Target, the flagellar protein FliJ from Rhodanobacteraceae: MPSRADRLQPVVDLAAEKAEDATRALAAQQRALADAERQLTELRRYRNEYAEMPSGIGVSALLNRQQFLQKIDVAIVQQLGEVQRRERALDRARKDWTDARGRAKALDTVTTRYREQERKTQDRREQEQADERSQYRRPPRSEG

Starting binder, a nanobody numbered sequentially along its chain: EVQLVESGGGLVQAGGSLRLSCVASGITSSESGMAWYRQPPGNERDWVATIFPTLTLYADSVKGRFTVSRDNAKNTLYLQMNSLEPEDTATYYCWDGGSKIWGQGTLVTVSS

In silico complex, binder last:
Amino acid sequence: MPSRADRLQPVVDLAAEKAEDATRALAAQQRALADAERQLTELRRYRNEYAEMPSGIGVSALLNRQQFLQKIDVAIVQQLGEVQRRERALDRARKDWTDARGRAKALDTVTTRYREQERKTQDRREQEQADERSQYRRPPRSEG
Amino acid sequence: EVQLVESGGGLVQAGGSLRLSCVASGITSSESGMAWYRQPPGNERDWVATIFPTLTLYADSVKGRFTVSRDNAKNTLYLQMNSLEPEDTATYYCWDGGSKIWGQGTLVTVSS
Repeated sequence: MPSRADRLQPVVDLAAEKAEDATRALAAQQRALADAERQLTELRRYRNEYAEMPSGIGVSALLNRQQFLQKIDVAIVQQLGEVQRRERALDRARKDWTDARGRAKALDTVTTRYREQERKTQDRREQEQADERSQYRRPPRSEG
Repeated sequence: EVQLVESGGGLVQAGGSLRLSCVASGITSSESGMAWYRQPPGNERDWVATIFPTLTLYADSVKGRFTVSRDNAKNTLYLQMNSLEPEDTATYYCWDGGSKIWGQGTLVTVSS
């Protein structure tokens, strides 16, 4: 008959797989947030550098400069929203990861205890069988 | 040190097309913006287009006619210019926002 630990092993394996999936998802969201933050930093830096560049005094040059600043400011606002969306996604991934790890650990703990009890039970049976065989095959007593 | 070299300029008739290239020697950050500017004869350098990993921006005067793109594997920035007008005549410069380096420019002349 399969042991309690053997019957639980498929559930333990699935929980471990789900915990690994959650770990990969968390890492992916950490990278996504870092990427979004780097993009925001680069947009702001580029805007500031452009704003510090000498500008011409002609109407066409001033309008061209204003177009750039308006367009990049819109992009910066949009990127701030993206950072916020990534922050929320990371929070959700972290919660999923914590739950999945907790479940996997709890199941591993239970299965480990069942296997330890099975080992102790089997060791006792093997010792009893060895004792019984030694008793039946025991050499003659006294040699001296 | 990064160096930028533009190419692809030349003489073209109005309505024609050209593709400019800007090859970076050295390592550029794929996360930094790169851009095209142009300087018409006797005038100041004007912004044309900027590209970041997830967005492109264009000056109104070129939107719909020009397309900026970037090939990170070749470390090259491109500007596809279609439906060219005489007002597009300028020296075109590549800019790398990460290294803050300008290219030397490539001349585009659009004749009527």

The site was largely helical. At one end, the target's Arg38, Glu42, Arg45 and Glu49 formed a charged strip beside Tyr46, facing mainly the binder's CDR1 and CDR3 loops. The target's Leu43, Phe68, Ile72 and Ala75 offered a hydrophobic surface to CDR2 and the framework. All structures and effects on binding described here were computed, not measured.

## Mutant 1: Gly97Arg

With Gly97Arg introduced into CDR3, binding was predicted to improve. Glycine had offered only a backbone hydrogen bond to the target's Arg45. Arginine instead formed salt bridges with the target's Glu42 and Glu49 and lay against Tyr46, its long, flat-tipped side chain apparently suiting two acids around an aromatic ring. Although the binder's Ser32 lost its hydrogen bond to the target's Glu42, this mutant became the parent sequence.

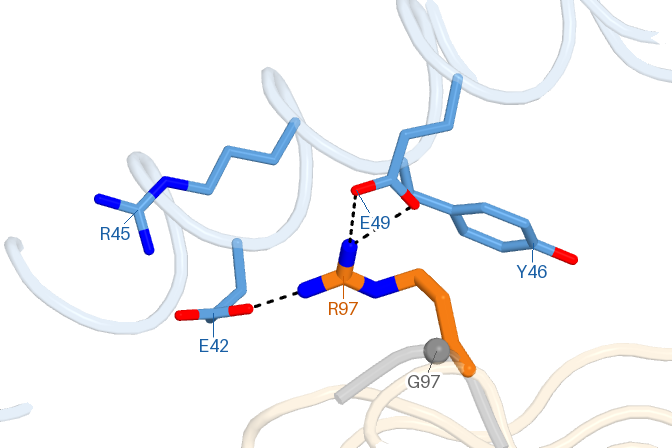
Gly97Arg near the target's Glu42, Arg45, Tyr46 and Glu49, with the old side chain gray, the new one orange and target residues blue. Each close-up shows one of several predicted models, with close polar atoms joined by dashes; the text counts only contacts that most of the models share.

## Mutant 2: Ser32Asn

Ser32Asn in CDR1 had essentially no effect on predicted binding. Both small polar side chains only grazed the target's Glu42, so little was at stake. The edit was not kept.

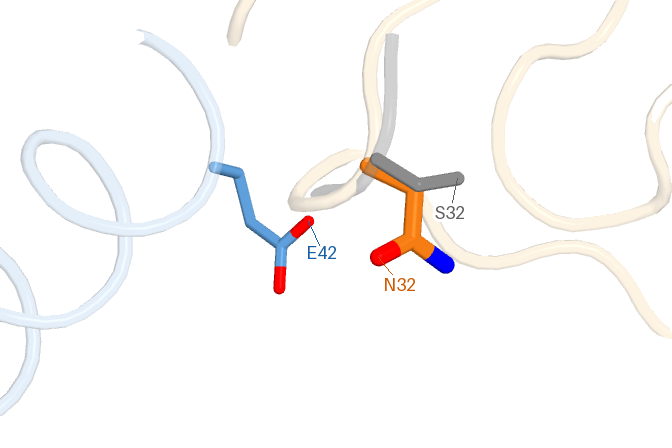
Ser32Asn near the target's Glu42.

## Mutant 3: Glu31Asp and Gly33Ala

For Glu31Asp with Gly33Ala, both in CDR1, the computed verdict was better binding than the parent sequence. The shorter Asp31 kept the salt bridge to the target's Arg38 but no longer packed against it. Where glycine had made no steady contact, Ala33 nestled against the target's Glu42 and Tyr46 and formed a backbone hydrogen bond to Glu42. The binder's Tyr37 also gained a hydrogen bond to the target's Tyr46. Neither edit was tested alone, and both were carried into the new parent sequence.

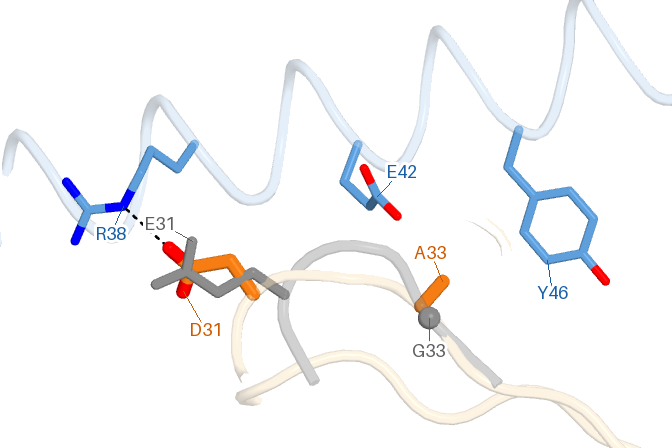
Glu31Asp and Gly33Ala with the target's Arg38, Glu42 and Tyr46.

## Mutant 4: Ala35Tyr and Arg97Gly

In silico, the affinity of the Ala35Tyr, Arg97Gly mutant fell far below that of the parent sequence. In CDR1, Ala35 had rested on the target's Tyr46, whereas the bulky tyrosine met Phe68. Gly97 gave up both salt bridges, and the binder's Asp31 lost its bridge to the target's Arg38. Either edit could have contributed, and the pair was discarded.

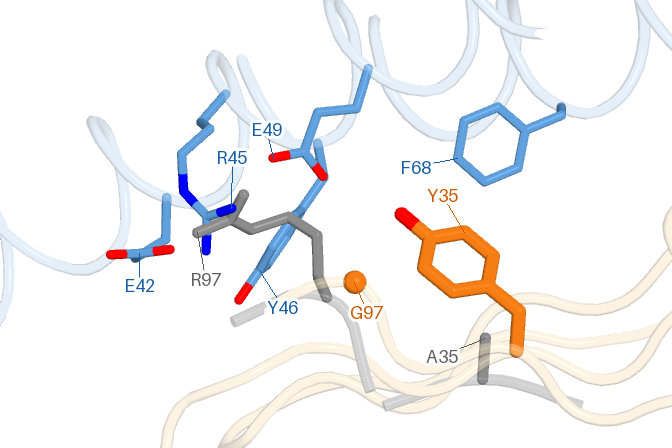
Arg97Gly and Ala35Tyr with the target's Glu42, Arg45, Tyr46, Glu49 and Phe68.

## Mutant 5: Leu57Val

When Leu57Val was introduced into CDR2, predicted binding weakened sharply. Leucine had packed against the target's Ile72 and Ala75, but valine only brushed Lys71 and Ile72. One carbon shorter, it probably could not reach this hydrophobic patch. Leu57 was retained.

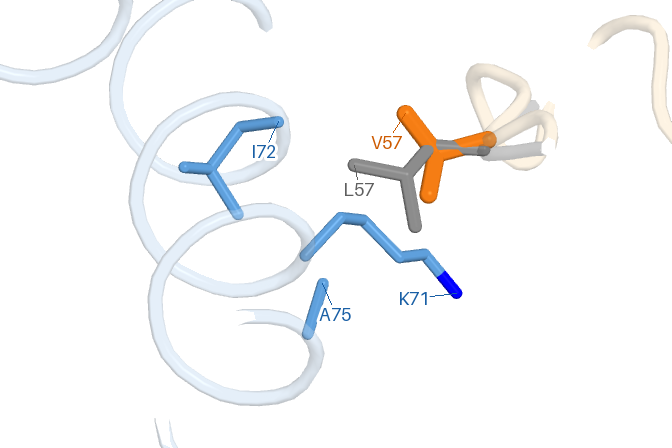
Leu57Val beside the target's Lys71, Ile72 and Ala75.

## Mutant 6: Ser32Leu and Tyr58Gln

Ser32Leu with Tyr58Gln left modelled binding about the same. Leu32 added packing against the target's Glu42, while the binder's Leu55 lost contact with the target's Ala75. In CDR2, position 58 bonded to the target's Lys71 through its backbone, which glutamine supplied just as tyrosine had. Neither edit was adopted.

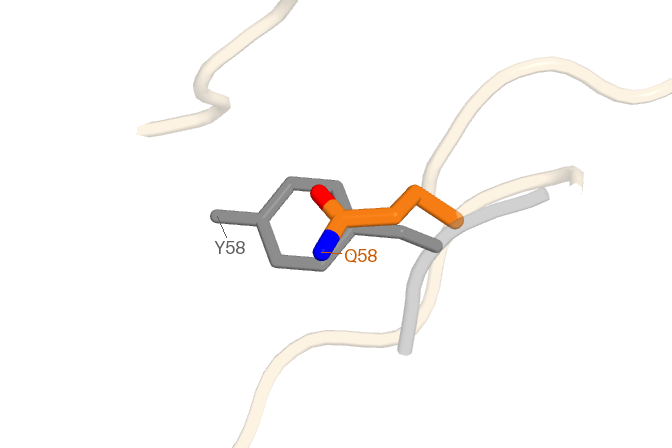
Tyr58Gln, with no target residue close enough to be drawn.

## Mutant 7: Trp95Tyr

For Trp95Tyr in CDR3, the prediction was little change from the parent sequence. Tyrosine preserved tryptophan's packing on the target's Tyr46, reached Met53 and hydrogen-bonded to Glu49. The binder's Thr50, however, lost its hydrogen bond to the target's Tyr46. Gains and losses may have cancelled, and Trp95 stayed.

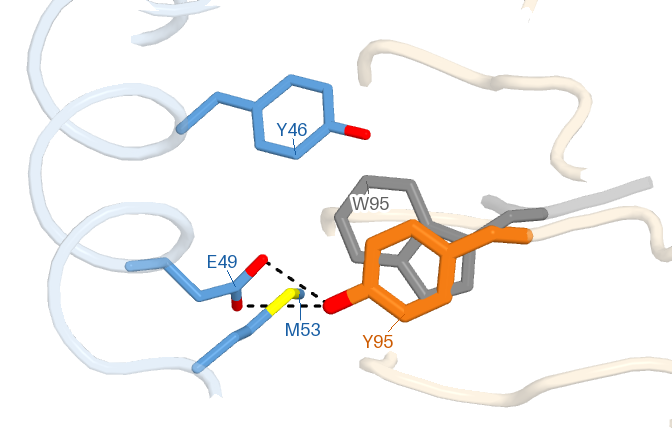
Trp95Tyr with the target's Tyr46, Glu49 and Met53.

## Mutant 8: Ala59Gly

The Ala59Gly mutant's computed affinity was on par with that of the parent sequence. This CDR2 alanine had only skimmed the target's Asn64 and Gln67, and glycine still skimmed Gln67. The methyl group seemed dispensable, but the edit was not taken up.

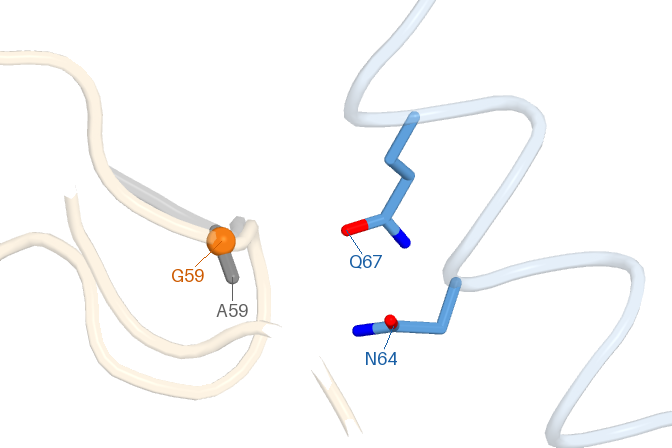
Ala59Gly near the target's Asn64 and Gln67.

## Mutant 9: Leu57Phe and Gly98Asp

With Leu57Phe and Gly98Asp introduced, binding was expected to weaken greatly. Phe57 touched more of the target than leucine had, adding Leu43, Phe68 and Lys71, but the binder's Pro53 and Leu55 lost packing contacts. In CDR3, Gly98 had been at the edge of the target's Glu42, and aspartate made no steady contact. A ring that crowded CDR2, an acid near an acidic patch, or both could have been responsible. The pair was rejected.

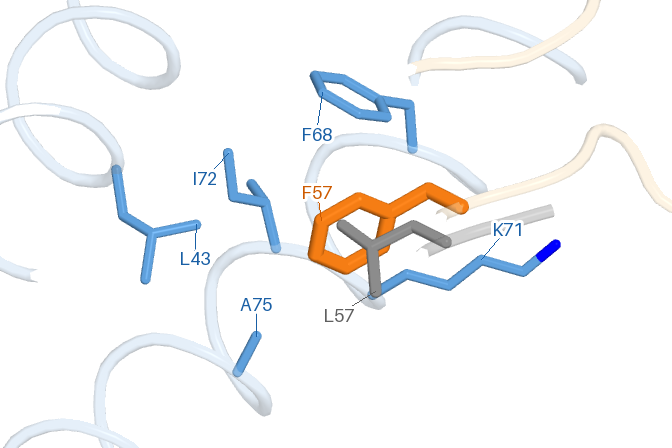
Leu57Phe among the target's Leu43, Phe68, Lys71, Ile72 and Ala75.

## Mutant 10: Arg97Ala

Arg97Ala weakened predicted binding. Alanine lost arginine's salt bridges and its packing on the target's Arg45 and Tyr46, keeping only a faint contact with Glu42. Arginine's contributions apparently outweighed its proximity to the like-charged Arg45, and it was retained.

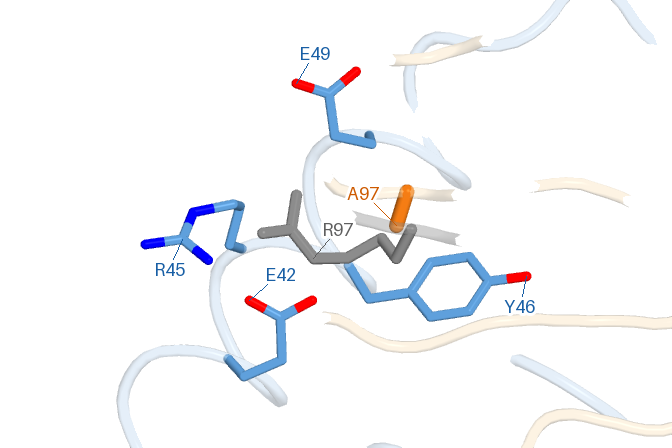
Arg97Ala with the target's Glu42, Arg45, Tyr46 and Glu49.

## Mutant 11: Phe52Leu and Thr54Asp

For Phe52Leu with Thr54Asp in CDR2, the computed result was far worse than the parent sequence. Phe52 had lain across the target's Gln39, Glu42, Leu43 and Tyr46, and Thr54 had hydrogen-bonded to Gln39. No reliable bound arrangement emerged for the mutant, so its contacts could not explain the loss. Both edits were dropped.

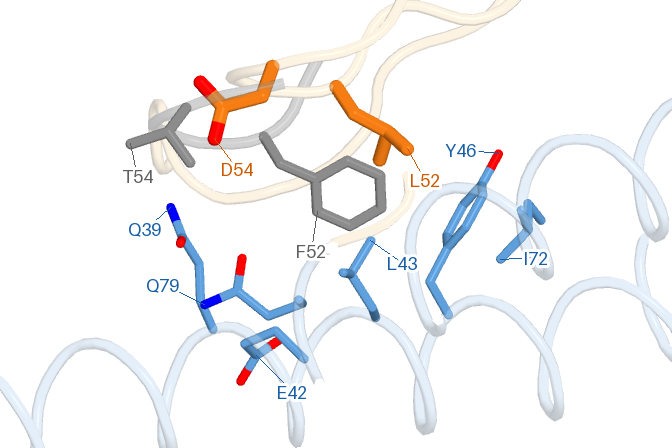
Phe52Leu and Thr54Asp with the target's Gln39, Glu42, Leu43, Tyr46, Ile72 and Gln79.

## Mutant 12: Thr50Met and Arg97Val

In silico, the Thr50Met, Arg97Val mutant's affinity declined steeply. In CDR2, methionine packed on the target's Tyr46 and Phe68 but lacked threonine's hydrogen bond to Tyr46. Val97 touched the target's Tyr46 and made a backbone hydrogen bond to Arg45, but could form no salt bridges. The binder's Ala33 also lost its contacts. The two effects could not be separated, and neither edit was kept.

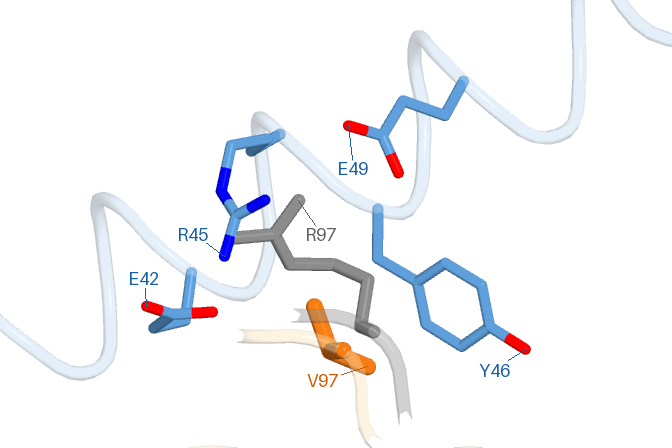
Arg97Val with the target's Glu42, Arg45, Tyr46 and Glu49.

## Mutant 13: Arg97Lys

When Arg97Lys was introduced, modelled binding became much weaker. Lysine kept both salt bridges and packed on the same target residues, so its own contacts did not explain the drop. Elsewhere, the binder's Ala33 lost packing on the target's Glu42, and its Phe52 and Pro53 lost packing on the target's Gln39. Positive charge alone appeared insufficient, perhaps because arginine's flat guanidinium group seated the loops better. Arg97 stayed.

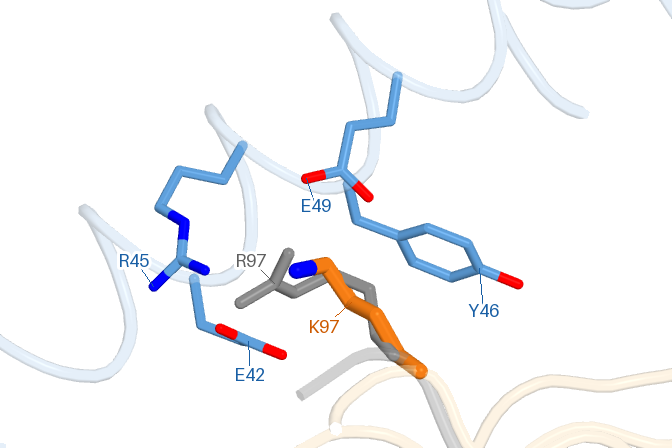
Arg97Lys with the target's Glu42, Arg45, Tyr46 and Glu49.

## Mutant 14: Arg97Ser

Arg97Ser reduced predicted binding. Serine hydrogen-bonded to the target's Arg45 and Glu49 and touched Tyr46, but lost the salt bridges and all contact with Glu42. It was probably too short to span the patch, and was not adopted.

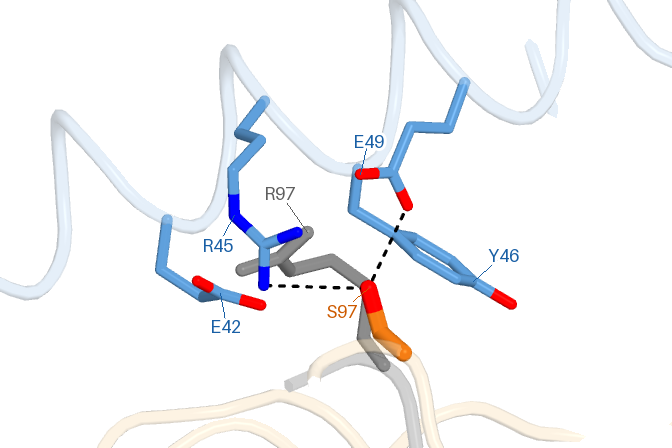
Arg97Ser with the target's Glu42, Arg45, Tyr46 and Glu49.

## Mutant 15: Arg97Phe and Lys100Arg

For Arg97Phe with Lys100Arg in CDR3, the prediction was weaker binding than the parent sequence. Phe97 covered the target's Glu42, Arg45, Tyr46 and Glu49 without pairing with either acid. Arg100 preserved lysine's salt bridge to the target's Glu49 and added packing. The uncharged ring seemed the likelier cause, though neither edit was isolated. Both were set aside.

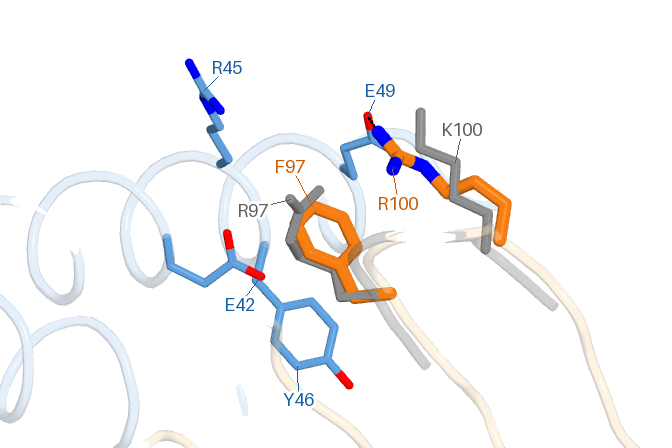
Arg97Phe and Lys100Arg with the target's Glu42, Arg45, Tyr46 and Glu49.

## Mutant 16: Ala35Leu

The Ala35Leu mutant's computed affinity dropped far below that of the parent sequence. Leucine still touched the target's Tyr46, but the binder's Thr50 lost its hydrogen bond to that residue, and its Ala33 lost contact with the target's Glu42. Extra bulk probably pushed these neighbors away, which would also fit the earlier mutant carrying Tyr35. Ala35 was retained.

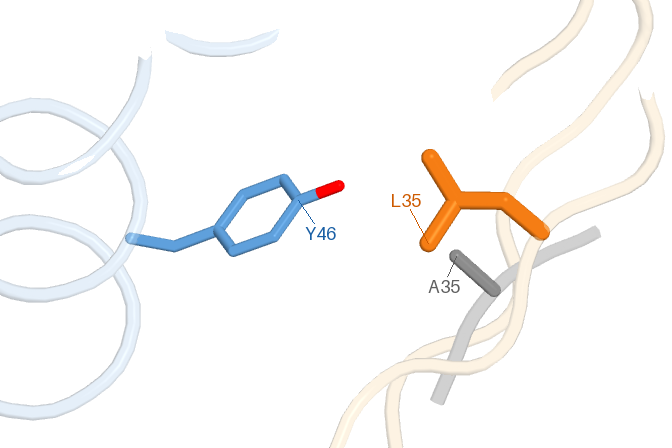
Ala35Leu beside the target's Tyr46.

## Mutant 17: Ser32Lys and Phe52His

With Ser32Lys and Phe52His introduced, binding was predicted to weaken severely. Lys32 packed on the target's Glu42 but brought positive charge close to Arg45. His52 hydrogen-bonded to the target's Gln39 while giving up phenylalanine's packing on Glu42 and Tyr46. Repulsion, the smaller and more polar ring, or both may have been to blame. The pair was discarded.

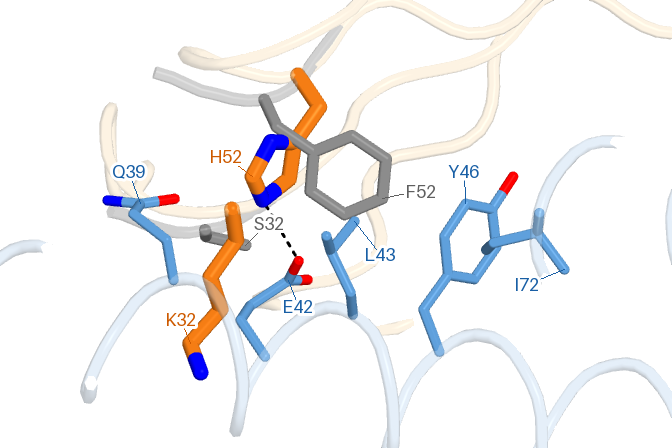
Phe52His and Ser32Lys with the target's Gln39, Glu42, Leu43, Tyr46 and Ile72.

## The resulting design

The best design was mutant 3, carrying Glu31Asp, Gly33Ala and Gly97Arg. Its interface was modelled with confidence, and its predicted binding was far better than that of the starting binder.

Final sequence: EVQLVESGGGLVQAGGSLRLSCVASGITSSDSAMAWYRQPPGNERDWVATIFPTLTLYADSVKGRFTVSRDNAKNTLYLQMNSLEPEDTATYYCWDRGSKIWGQGTLVTVSS

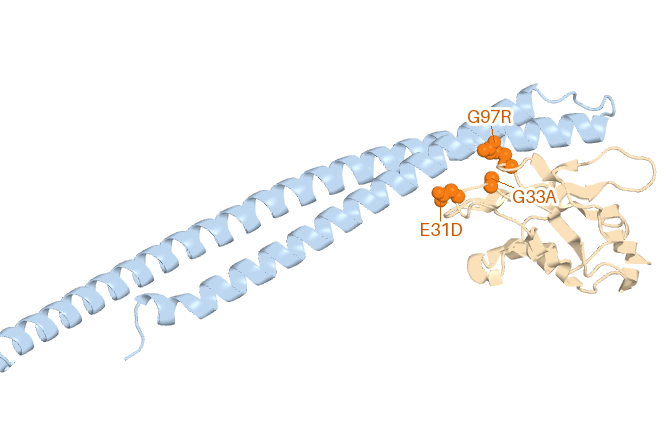
The final complex, with the target pale blue, the binder pale orange and side chains that differ from the start shown as orange spheres.

The predictions favored a close fit around the target's Tyr46 and its flanking acids, Glu42 and Glu49. On the binder, this meant arginine specifically at 97, alanines at 33 and 35, and an aromatic ring at 95, with Asp31 and Lys100 pairing with opposite charges at either end. In CDR2, they favored keeping Thr50 and Thr54 for hydrogen bonds, Phe52 for broad packing, and leucine at 57 to reach the target's hydrophobic patch. The framework's Trp47 and Asp60 held the region around the target's Gln67, Phe68 and Lys71, but were never varied.

Binder positions 58 and 59 appeared tolerant of the edits tried, as did 32 for uncharged residues. The predictions argued against bulk at 35, a shorter side chain at 57 and every tested replacement of Arg97, even lysine. Replacing Phe52 also looked unfavorable, although it was only tried alongside other edits.